A nanobody against bacterial ribosomal protein uL18

The target was the bacterial large ribosomal subunit protein uL18: MLNKKSQSHKRKKLRIRKKVEGTAERPRMAIHKSNRYVYVQFVDDLNGRVLLSVSSSSLKLKHSANIKAAASLGAAAGEKALASGIKQVVFDRGGYIYHGKVRAFADSCRKAGLKF

The starting binder was a nanobody (VHH) of 126 residues: QVQLVESGGGPVEAGGSLRLSCAASGRTSSIYAMAWFRQAPGKEREFLSVLFWKGGSASIADSVKGRFTMSRDPAKITVYLQMNGLKPEDTAVYYCAAILDYKEPGLSRAGRYDDWGQGTQVTVSS

The predicted pose of the binder on its target:
């Protein structure tokens, strides 16, 4: 059912997750992309819980999947994380190349005050 | 809507310190975040710091990082701005602001805030 590219991406995601673990004090900030939107989760792997989720679709943007949306998501994610008491994270790129949307997201998170 | 009252401003010599206070009243249970801004004569309001109420975390603008810190007293529904190493360039009216409903990201922008205090003057002499 899955094509070669989809299976290769899934395996890369798994390898990165093995190297990145989050806690309540320093959650794993995991970015996810779809055709329609970008979203982020803050995960406490030690306790198996998602502490916070933010989606570009919830931000009432005209375009929910472009670089501008990723930057807006990063600002919202950083601000909401700080509002929840999350000051620092381990960034999990989800197997995506660190450039374009992922970079715009991360830069906006740091500008909001989140450390990683 | 909340009411915000700043205090603690005044004249201070260069190198000195001041602690500003901002007490909130009204619908204080709805506060999402409170912030400090300042406005020097002829300039636009400048973001200094924001404190997120639920977690008590603060983010400080790079221009004053290391000299200014923001804190709160949740029992008094009050935020503080501790200002150390003051310079004549810090002379401004200092404003407290609050946001009750988070709608758009970018809390360093003055337009995001629903309620504002009247401001307190800080004058730093050389």
């Amino acid at each position: 059912m899955l094509n070669k590219k989809s299976q290769s991406h899934k395996r890369k995601k798994l390898r990165i997750r093995k190297k990145v673990e989050g806690t309540a004090e320093r959650p794993r900030m995991a970015i996810h992309k779809s055709n329609r939107y970008v979203y982020v989760q803050f995960v406490d792997d030690l306790n198996g819980r998602v502490l916070l989720s933010v989606s570009s679709s919830s931000l009432k943007l005209k375009h929910s999947a472009n670089i501008k949306a990723a930057a807006s998501l990063g600002a919202a994610a950083g601000e909401k994380a700080l509002a929840s008491g999350i000051k620092q994270v381990v960034f999990d790129r989800g197997g995506y190349i660190y450039h374009g949307k992922v970079r715009a997201f991360a830069d906006s998170c740091r500008k909001a005050g989140l450390k990683f | 809507q909340v009411q915000l009252v700043e205090s603690g401003g005044g004249p201070v010599e260069a190198g000195g310190s001041l602690r500003l206070s901002c007490a909130a009243s009204g619908r204080t249970s709805s506060i999402y975040a409170m912030a400090w801004f300042r406005q020097a004569p002829g300039k636009e309001r400048e973001f200094l710091s924001v404190l997120f109420w639920k977690g008590g975390s603060a983010s400080i603008a790079d221009s004053v990082k290391g000299r200014f810190t923001m804190s709160r007293d949740p029992a008094k529904i009050t935020v503080y701005l501790q200002m150390n190493g003051l310079k004549p360039e810090d002379t401004a009216v200092y404003y407290c602001a609050a946001i009750l409903d988070y709608k758009e990201p970018g809390l360093s922008r003055a337009g995001r805030y629903d309620d504002w205090g009247q401001g307190t003057q800080v004058t730093v002499s050389s």

The site lay along a target helix carrying A75, A76, E79, K80, L82 and A83, and took in K87 in the following loop and A112 on a neighboring helix. Numbering runs sequentially along each chain and follows no antibody scheme. In the starting model, the binder's CDR1 placed Y32 against target A83. CDR2 contributed F52, S57 and S59, while CDR3 met the stretch from target A75 to K80 with Y102, P105, G106 and L107. All structures here were modeled, so every effect on binding is a prediction, not a measurement.

Each mutant was built on the best design so far, called the parent, and compared with it.

The first mutant was S57N, in CDR2, where the serine rested against target L82 and K87. Computed binding went up, and the mutant became the parent. The asparagine kept those contacts and added a hydrogen bond to the backbone of L82, probably because its amide could reach a main-chain group that the shorter serine could not.

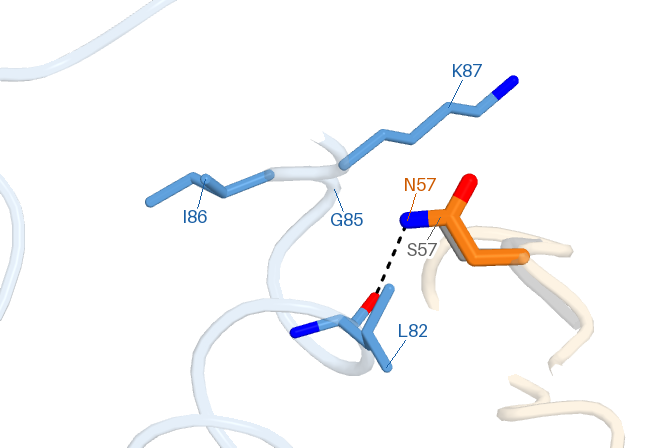
S57N is shown with the old side chain in gray, the new one in orange, and target L82, G85, I86 and K87 in blue. Dashes in these pictures mark polar contacts in a single prediction; a bond that most other predictions lack is treated as absent in the text.

F52M replaced the CDR2 phenylalanine that lay across target E79, L82 and A83. Computed binding fell sharply. The mutant could not be placed on the target with confidence, so its contacts were unknown. Methionine is hydrophobic too, but its flexible chain may have been a poor replacement for a broad, rigid ring.

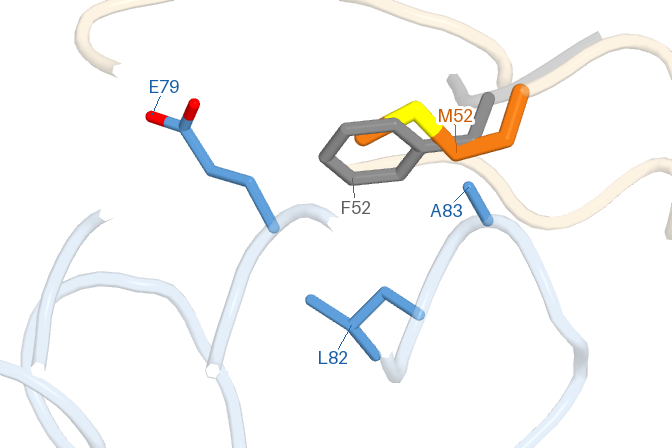
F52M is shown beside target E79, L82 and A83.

In CDR3, L107F changed a leucine that leaned on target E79 and hydrogen-bonded to it through the binder's backbone. The substitution was expected to hurt badly, and no reliable complex emerged. The larger ring may have been hard to fit while keeping that backbone aimed at the glutamate.

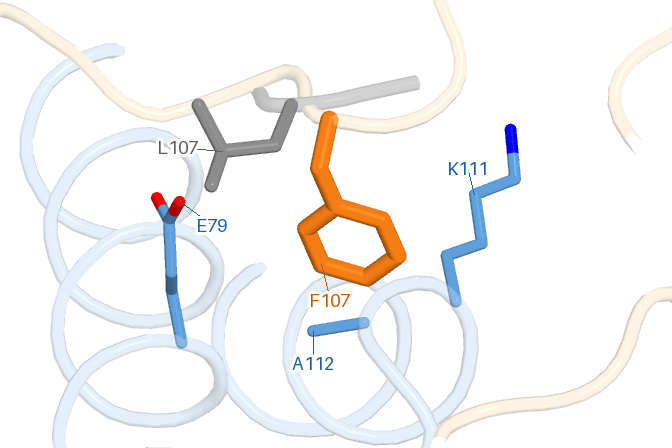
L107F appears with target E79, K111 and A112.

P105L removed the CDR3 proline that sat on target A75 and A76. A large drop in computed binding followed, with the binder's position left uncertain. Proline restrains a loop and is compact enough to lie close to alanines, so leucine could have spoiled both the shape and the fit.

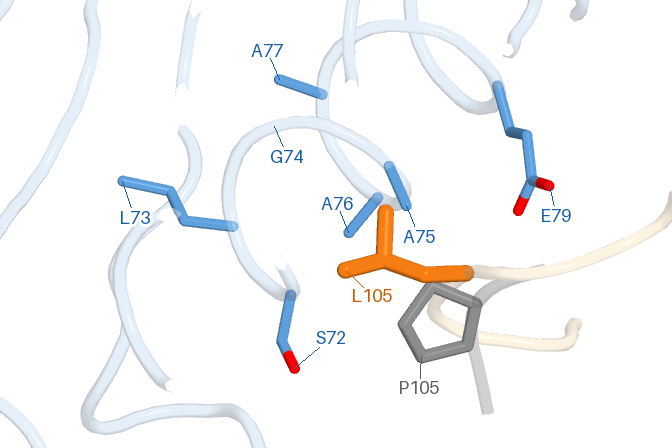
P105L is laid onto the parent's pose, beside target S72 through A77 and E79.

S59A took the hydroxyl off a CDR2 serine that hydrogen-bonded to the backbone of target A112. Computed binding went down. The alanine only grazed target A112 and G113, and since a methyl group cannot make the hydrogen bond, that loss was the likely cause.

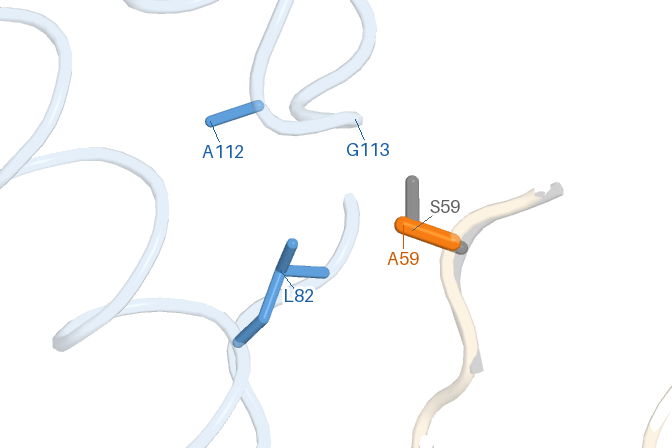
S59A is shown near target L82, A112 and G113.

The binder's Y102, in CDR3, formed a hydrogen bond with target E79 and lay against E79 and K80. With Y102V, computed binding went down steeply, and the model offered no dependable arrangement. Valine has neither the hydroxyl nor the reach of tyrosine, so it probably gave up the polar contact and much of the packing together.

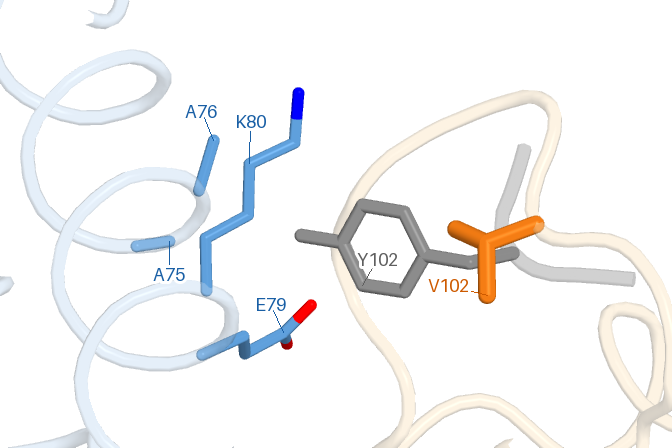
Y102V is drawn with target A75, A76, E79 and K80.

S59D put an aspartate in place of the binder serine bonded to the main chain of target A112. This was expected to hurt greatly, and it yielded no trustworthy contacts. A carboxylate cannot donate a hydrogen bond as serine does, and its charge may have been unwelcome near the carbonyl oxygens at the end of a target helix. That would explain why it cost more than alanine.

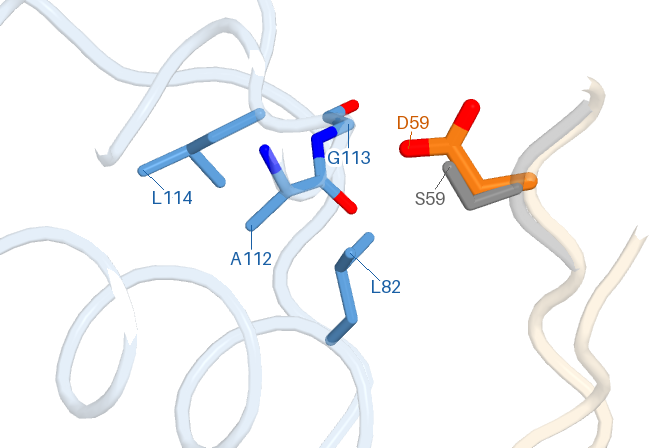
S59D is overlaid on the parent's pose, near target L82, A112, G113 and L114.

G106A added a methyl group to the CDR3 glycine whose backbone hydrogen-bonded to target E79. Computed binding dropped far below the parent's. With no convincing complex to inspect, the reason could only be inferred: the turn may have needed backbone angles that favor glycine, or had no room for a side chain.

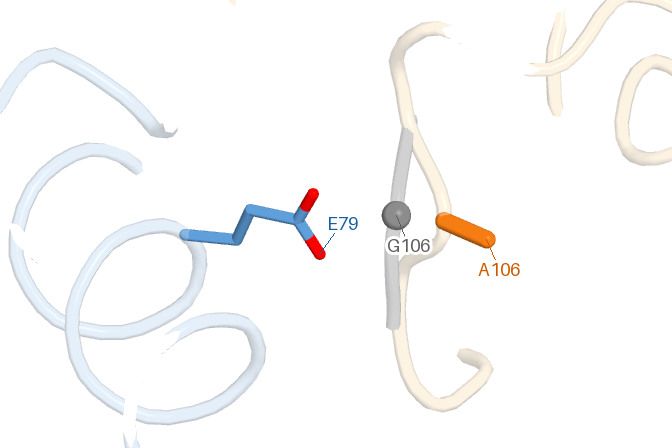
G106A is placed on the parent's pose, next to target E79.

K54I changed a CDR2 lysine that only brushed target A83. The substitution was expected to hurt, and the binder's placement became uncertain. So faint a contact did not explain the result, although a branched, hydrophobic residue might have altered the loop's shape.

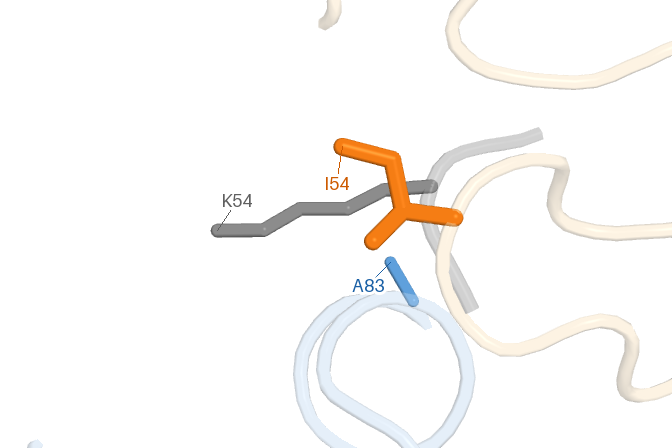
K54I is shown with target A83.

L107V shortened the CDR3 leucine that met target E79 with both side chain and backbone. Computed binding went down by a wide margin, and no clear binding mode was found. Valine branches closer to the main chain and reaches less far, either of which could have disturbed the fit around the glutamate.

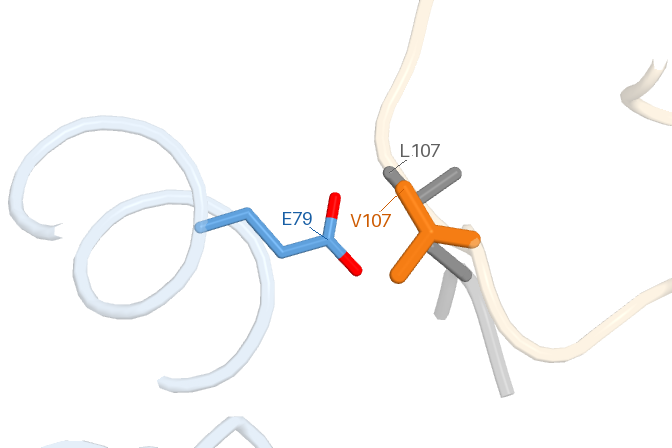
L107V appears beside target E79.

F52Y added a hydroxyl to the binder ring covering target E79, L82 and A83. This was expected to help, and S57N/F52Y became the parent. The tyrosine lay on the same residues and showed no new hydrogen bond, so the contacts did not account for the gain. A polar tip may simply have suited the surroundings while the ring preserved the packing.

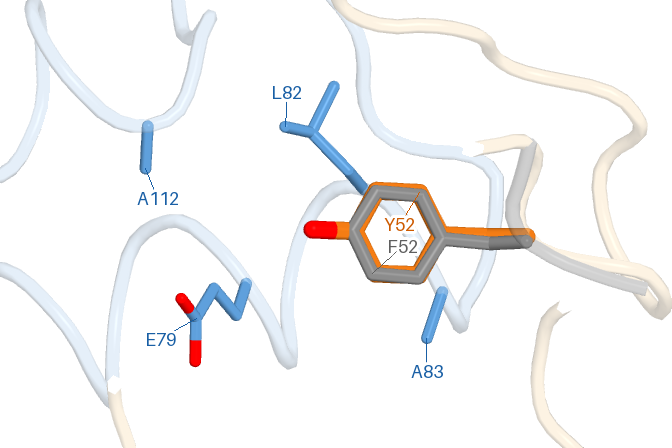
F52Y is drawn among target E79, L82, A83 and A112.

Y52N exchanged that tyrosine, seated on target E79, L82 and A83, for a small amide. Computed binding fell a long way, and the model did not settle on a complex. Asparagine was probably too short and too polar to cover the leucine, the alanine and the aliphatic part of the glutamate.

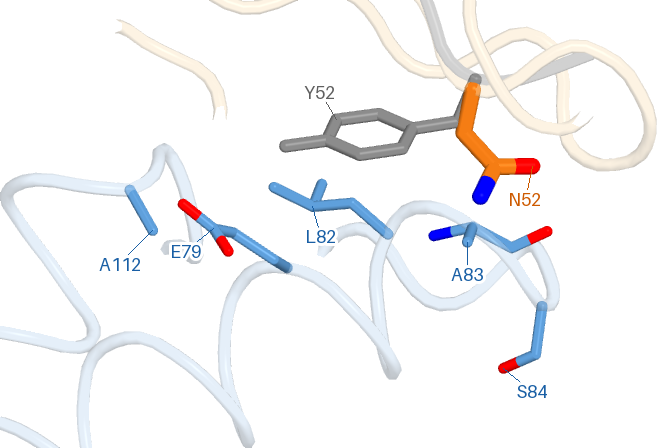
Y52N is superimposed on the parent's pose, with target E79, L82, A83, S84 and A112.

Y52H offered a different aromatic ring to the target patch that the tyrosine had covered. It was expected to hurt severely, and its contacts could not be read with confidence. Aromatic character alone seemed insufficient, perhaps because histidine is smaller and more polar than phenylalanine or tyrosine.

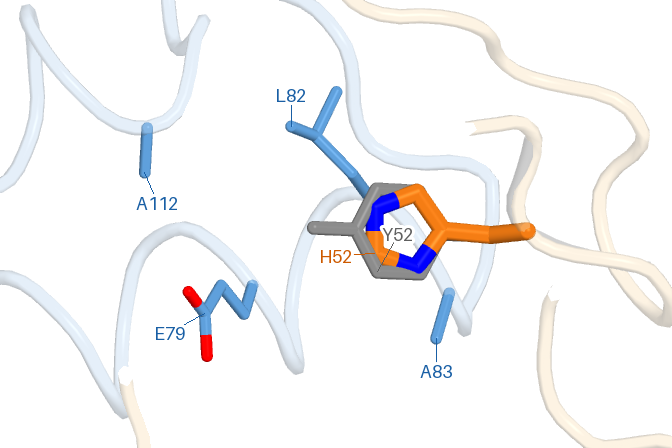
Y52H is shown facing target E79, L82, A83 and A112.

L107F was then made on the S57N/F52Y parent, where the leucine still touched target E79 and bonded to it through the backbone. Computed binding went down, though by less than on the earlier parent. This time the complex was interpretable, and the phenylalanine kept the leucine's contacts. Elsewhere, binder G55 gained a backbone-to-backbone hydrogen bond with target A83, and binder Y102 reached target A76. These added contacts did not explain the decline, which may have reflected strain from fitting the larger ring.

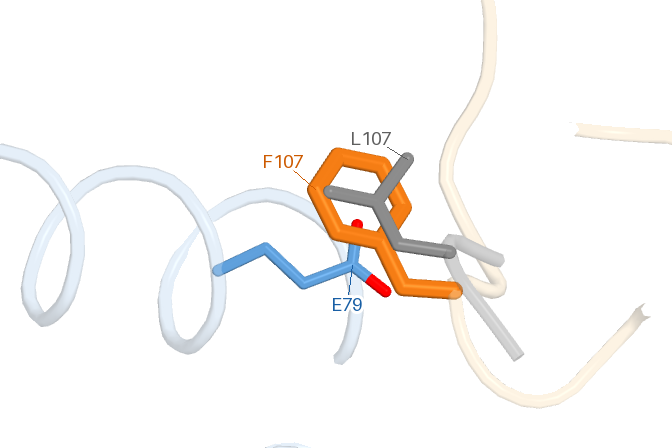
L107F is drawn next to target E79.

Y52L put a branched aliphatic side chain where the binder's tyrosine met target E79, L82 and A83. The loss in computed binding was large, and the binder had no well-defined position. As with methionine, hydrophobicity without a flat ring appeared to be inadequate.

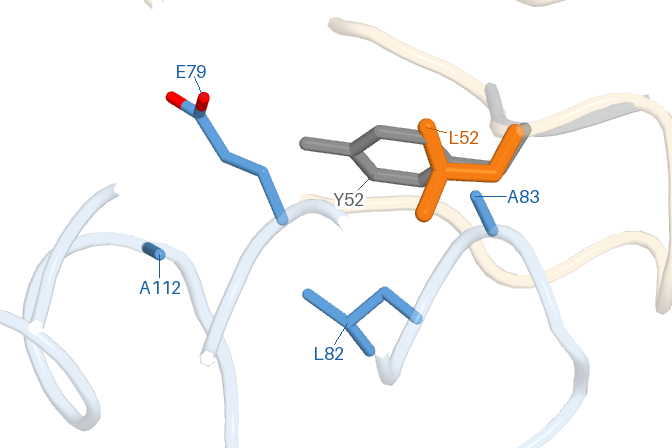
Y52L is laid onto the parent's pose, beside target E79, L82, A83 and A112.

Y52I replaced the same tyrosine, over the same target residues, with leucine's beta-branched isomer. Computed binding again went down heavily, without a credible model of the complex. Isoleucine probably could not spread over the helix surface as a six-membered ring did.

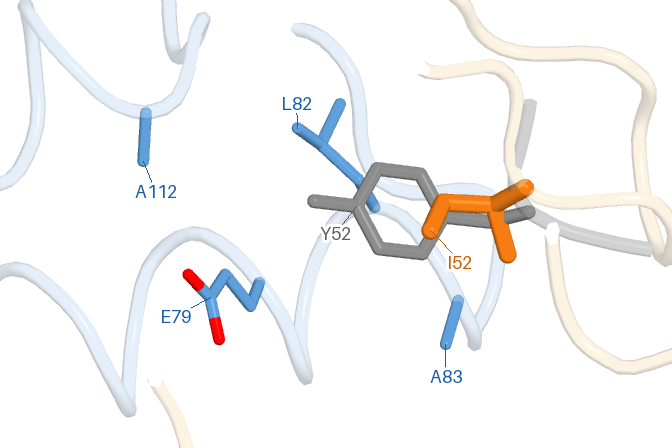
Y52I appears with target E79, L82, A83 and A112.

L107R introduced a positive charge at the CDR3 leucine that lay against target E79. It was expected to hurt a great deal. No reliable structure was obtained, and so there was no evidence of a salt bridge. The glutamate already had hydrogen-bond partners in CDR3, and a long, charged side chain may have disrupted them while losing leucine's fit.

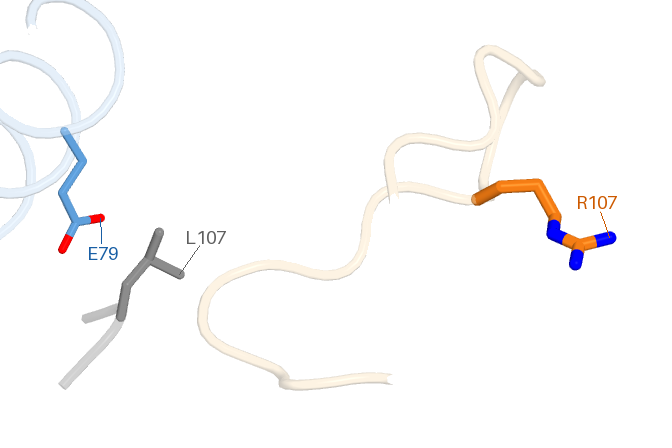
L107R is overlaid on the parent's pose, near target E79.

G55T gave a side chain to a CDR2 glycine that made only glancing contact with target A83. Computed binding went up sharply, and the substitution was kept. The threonine hydrogen-bonded to the backbone of target L82 and settled against S84 and G85. Carbonyl groups at the end of a helix lack their usual helical partners, so a small side chain able to donate a hydrogen bond and add packing probably suited this spot.

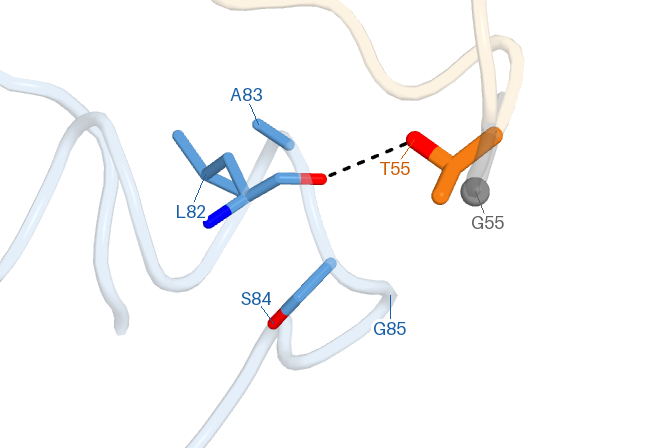
G55T is shown with target L82, A83, S84 and G85.

The best design overall was F52Y/G55T/S57N: QVQLVESGGGPVEAGGSLRLSCAASGRTSSIYAMAWFRQAPGKEREFLSVLYWKTGNASIADSVKGRFTMSRDPAKITVYLQMNGLKPEDTAVYYCAAILDYKEPGLSRAGRYDDWGQGTQVTVSS

Its computed binding was far above that of the starting nanobody, and its interface was modeled with confidence. All three substitutions lay in CDR2. The original CDR1 and CDR3 contacts remained, and binder P105 also touched target L59 and S72, a difference that could not be assigned to any one substitution.

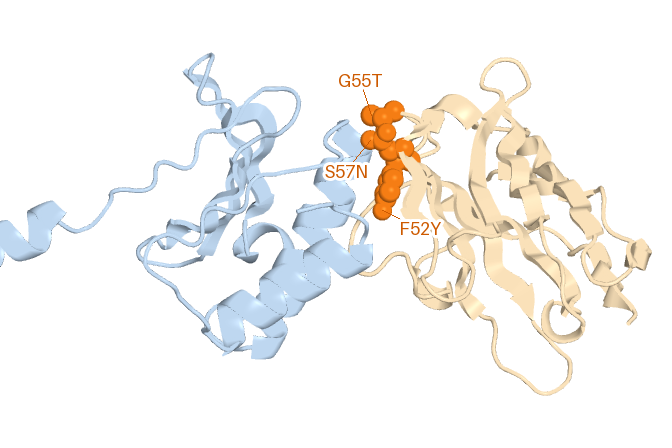
The whole final complex is shown with the target in pale blue, the binder in pale orange, and the side chains from F52Y/G55T/S57N as orange spheres.

On this target, the predictions favored a binder that surrounded E79 with CDR3 and engaged the end of the same helix with CDR2. In CDR3, that meant tyrosine at 102 to bond with the glutamate, proline at 105 over target A75 and A76, and glycine at 106 and leucine at 107 to present their backbone to E79. Every substitution tried at these positions lowered computed binding, including an arginine opposite the acid, although only position 107 was sampled with several residues. Binder Y32 stayed against target A83 and was never varied.

In CDR2, the predictions favored a six-membered aromatic ring at 52, with tyrosine ahead of phenylalanine, and small neutral side chains that could hydrogen-bond to the target's main chain: threonine at 55 and asparagine at 57 for target L82, and serine at 59 for target A112. They argued against aliphatic or smaller polar residues at binder position 52, isoleucine in place of K54, and either removing the hydroxyl or adding a negative charge at 59.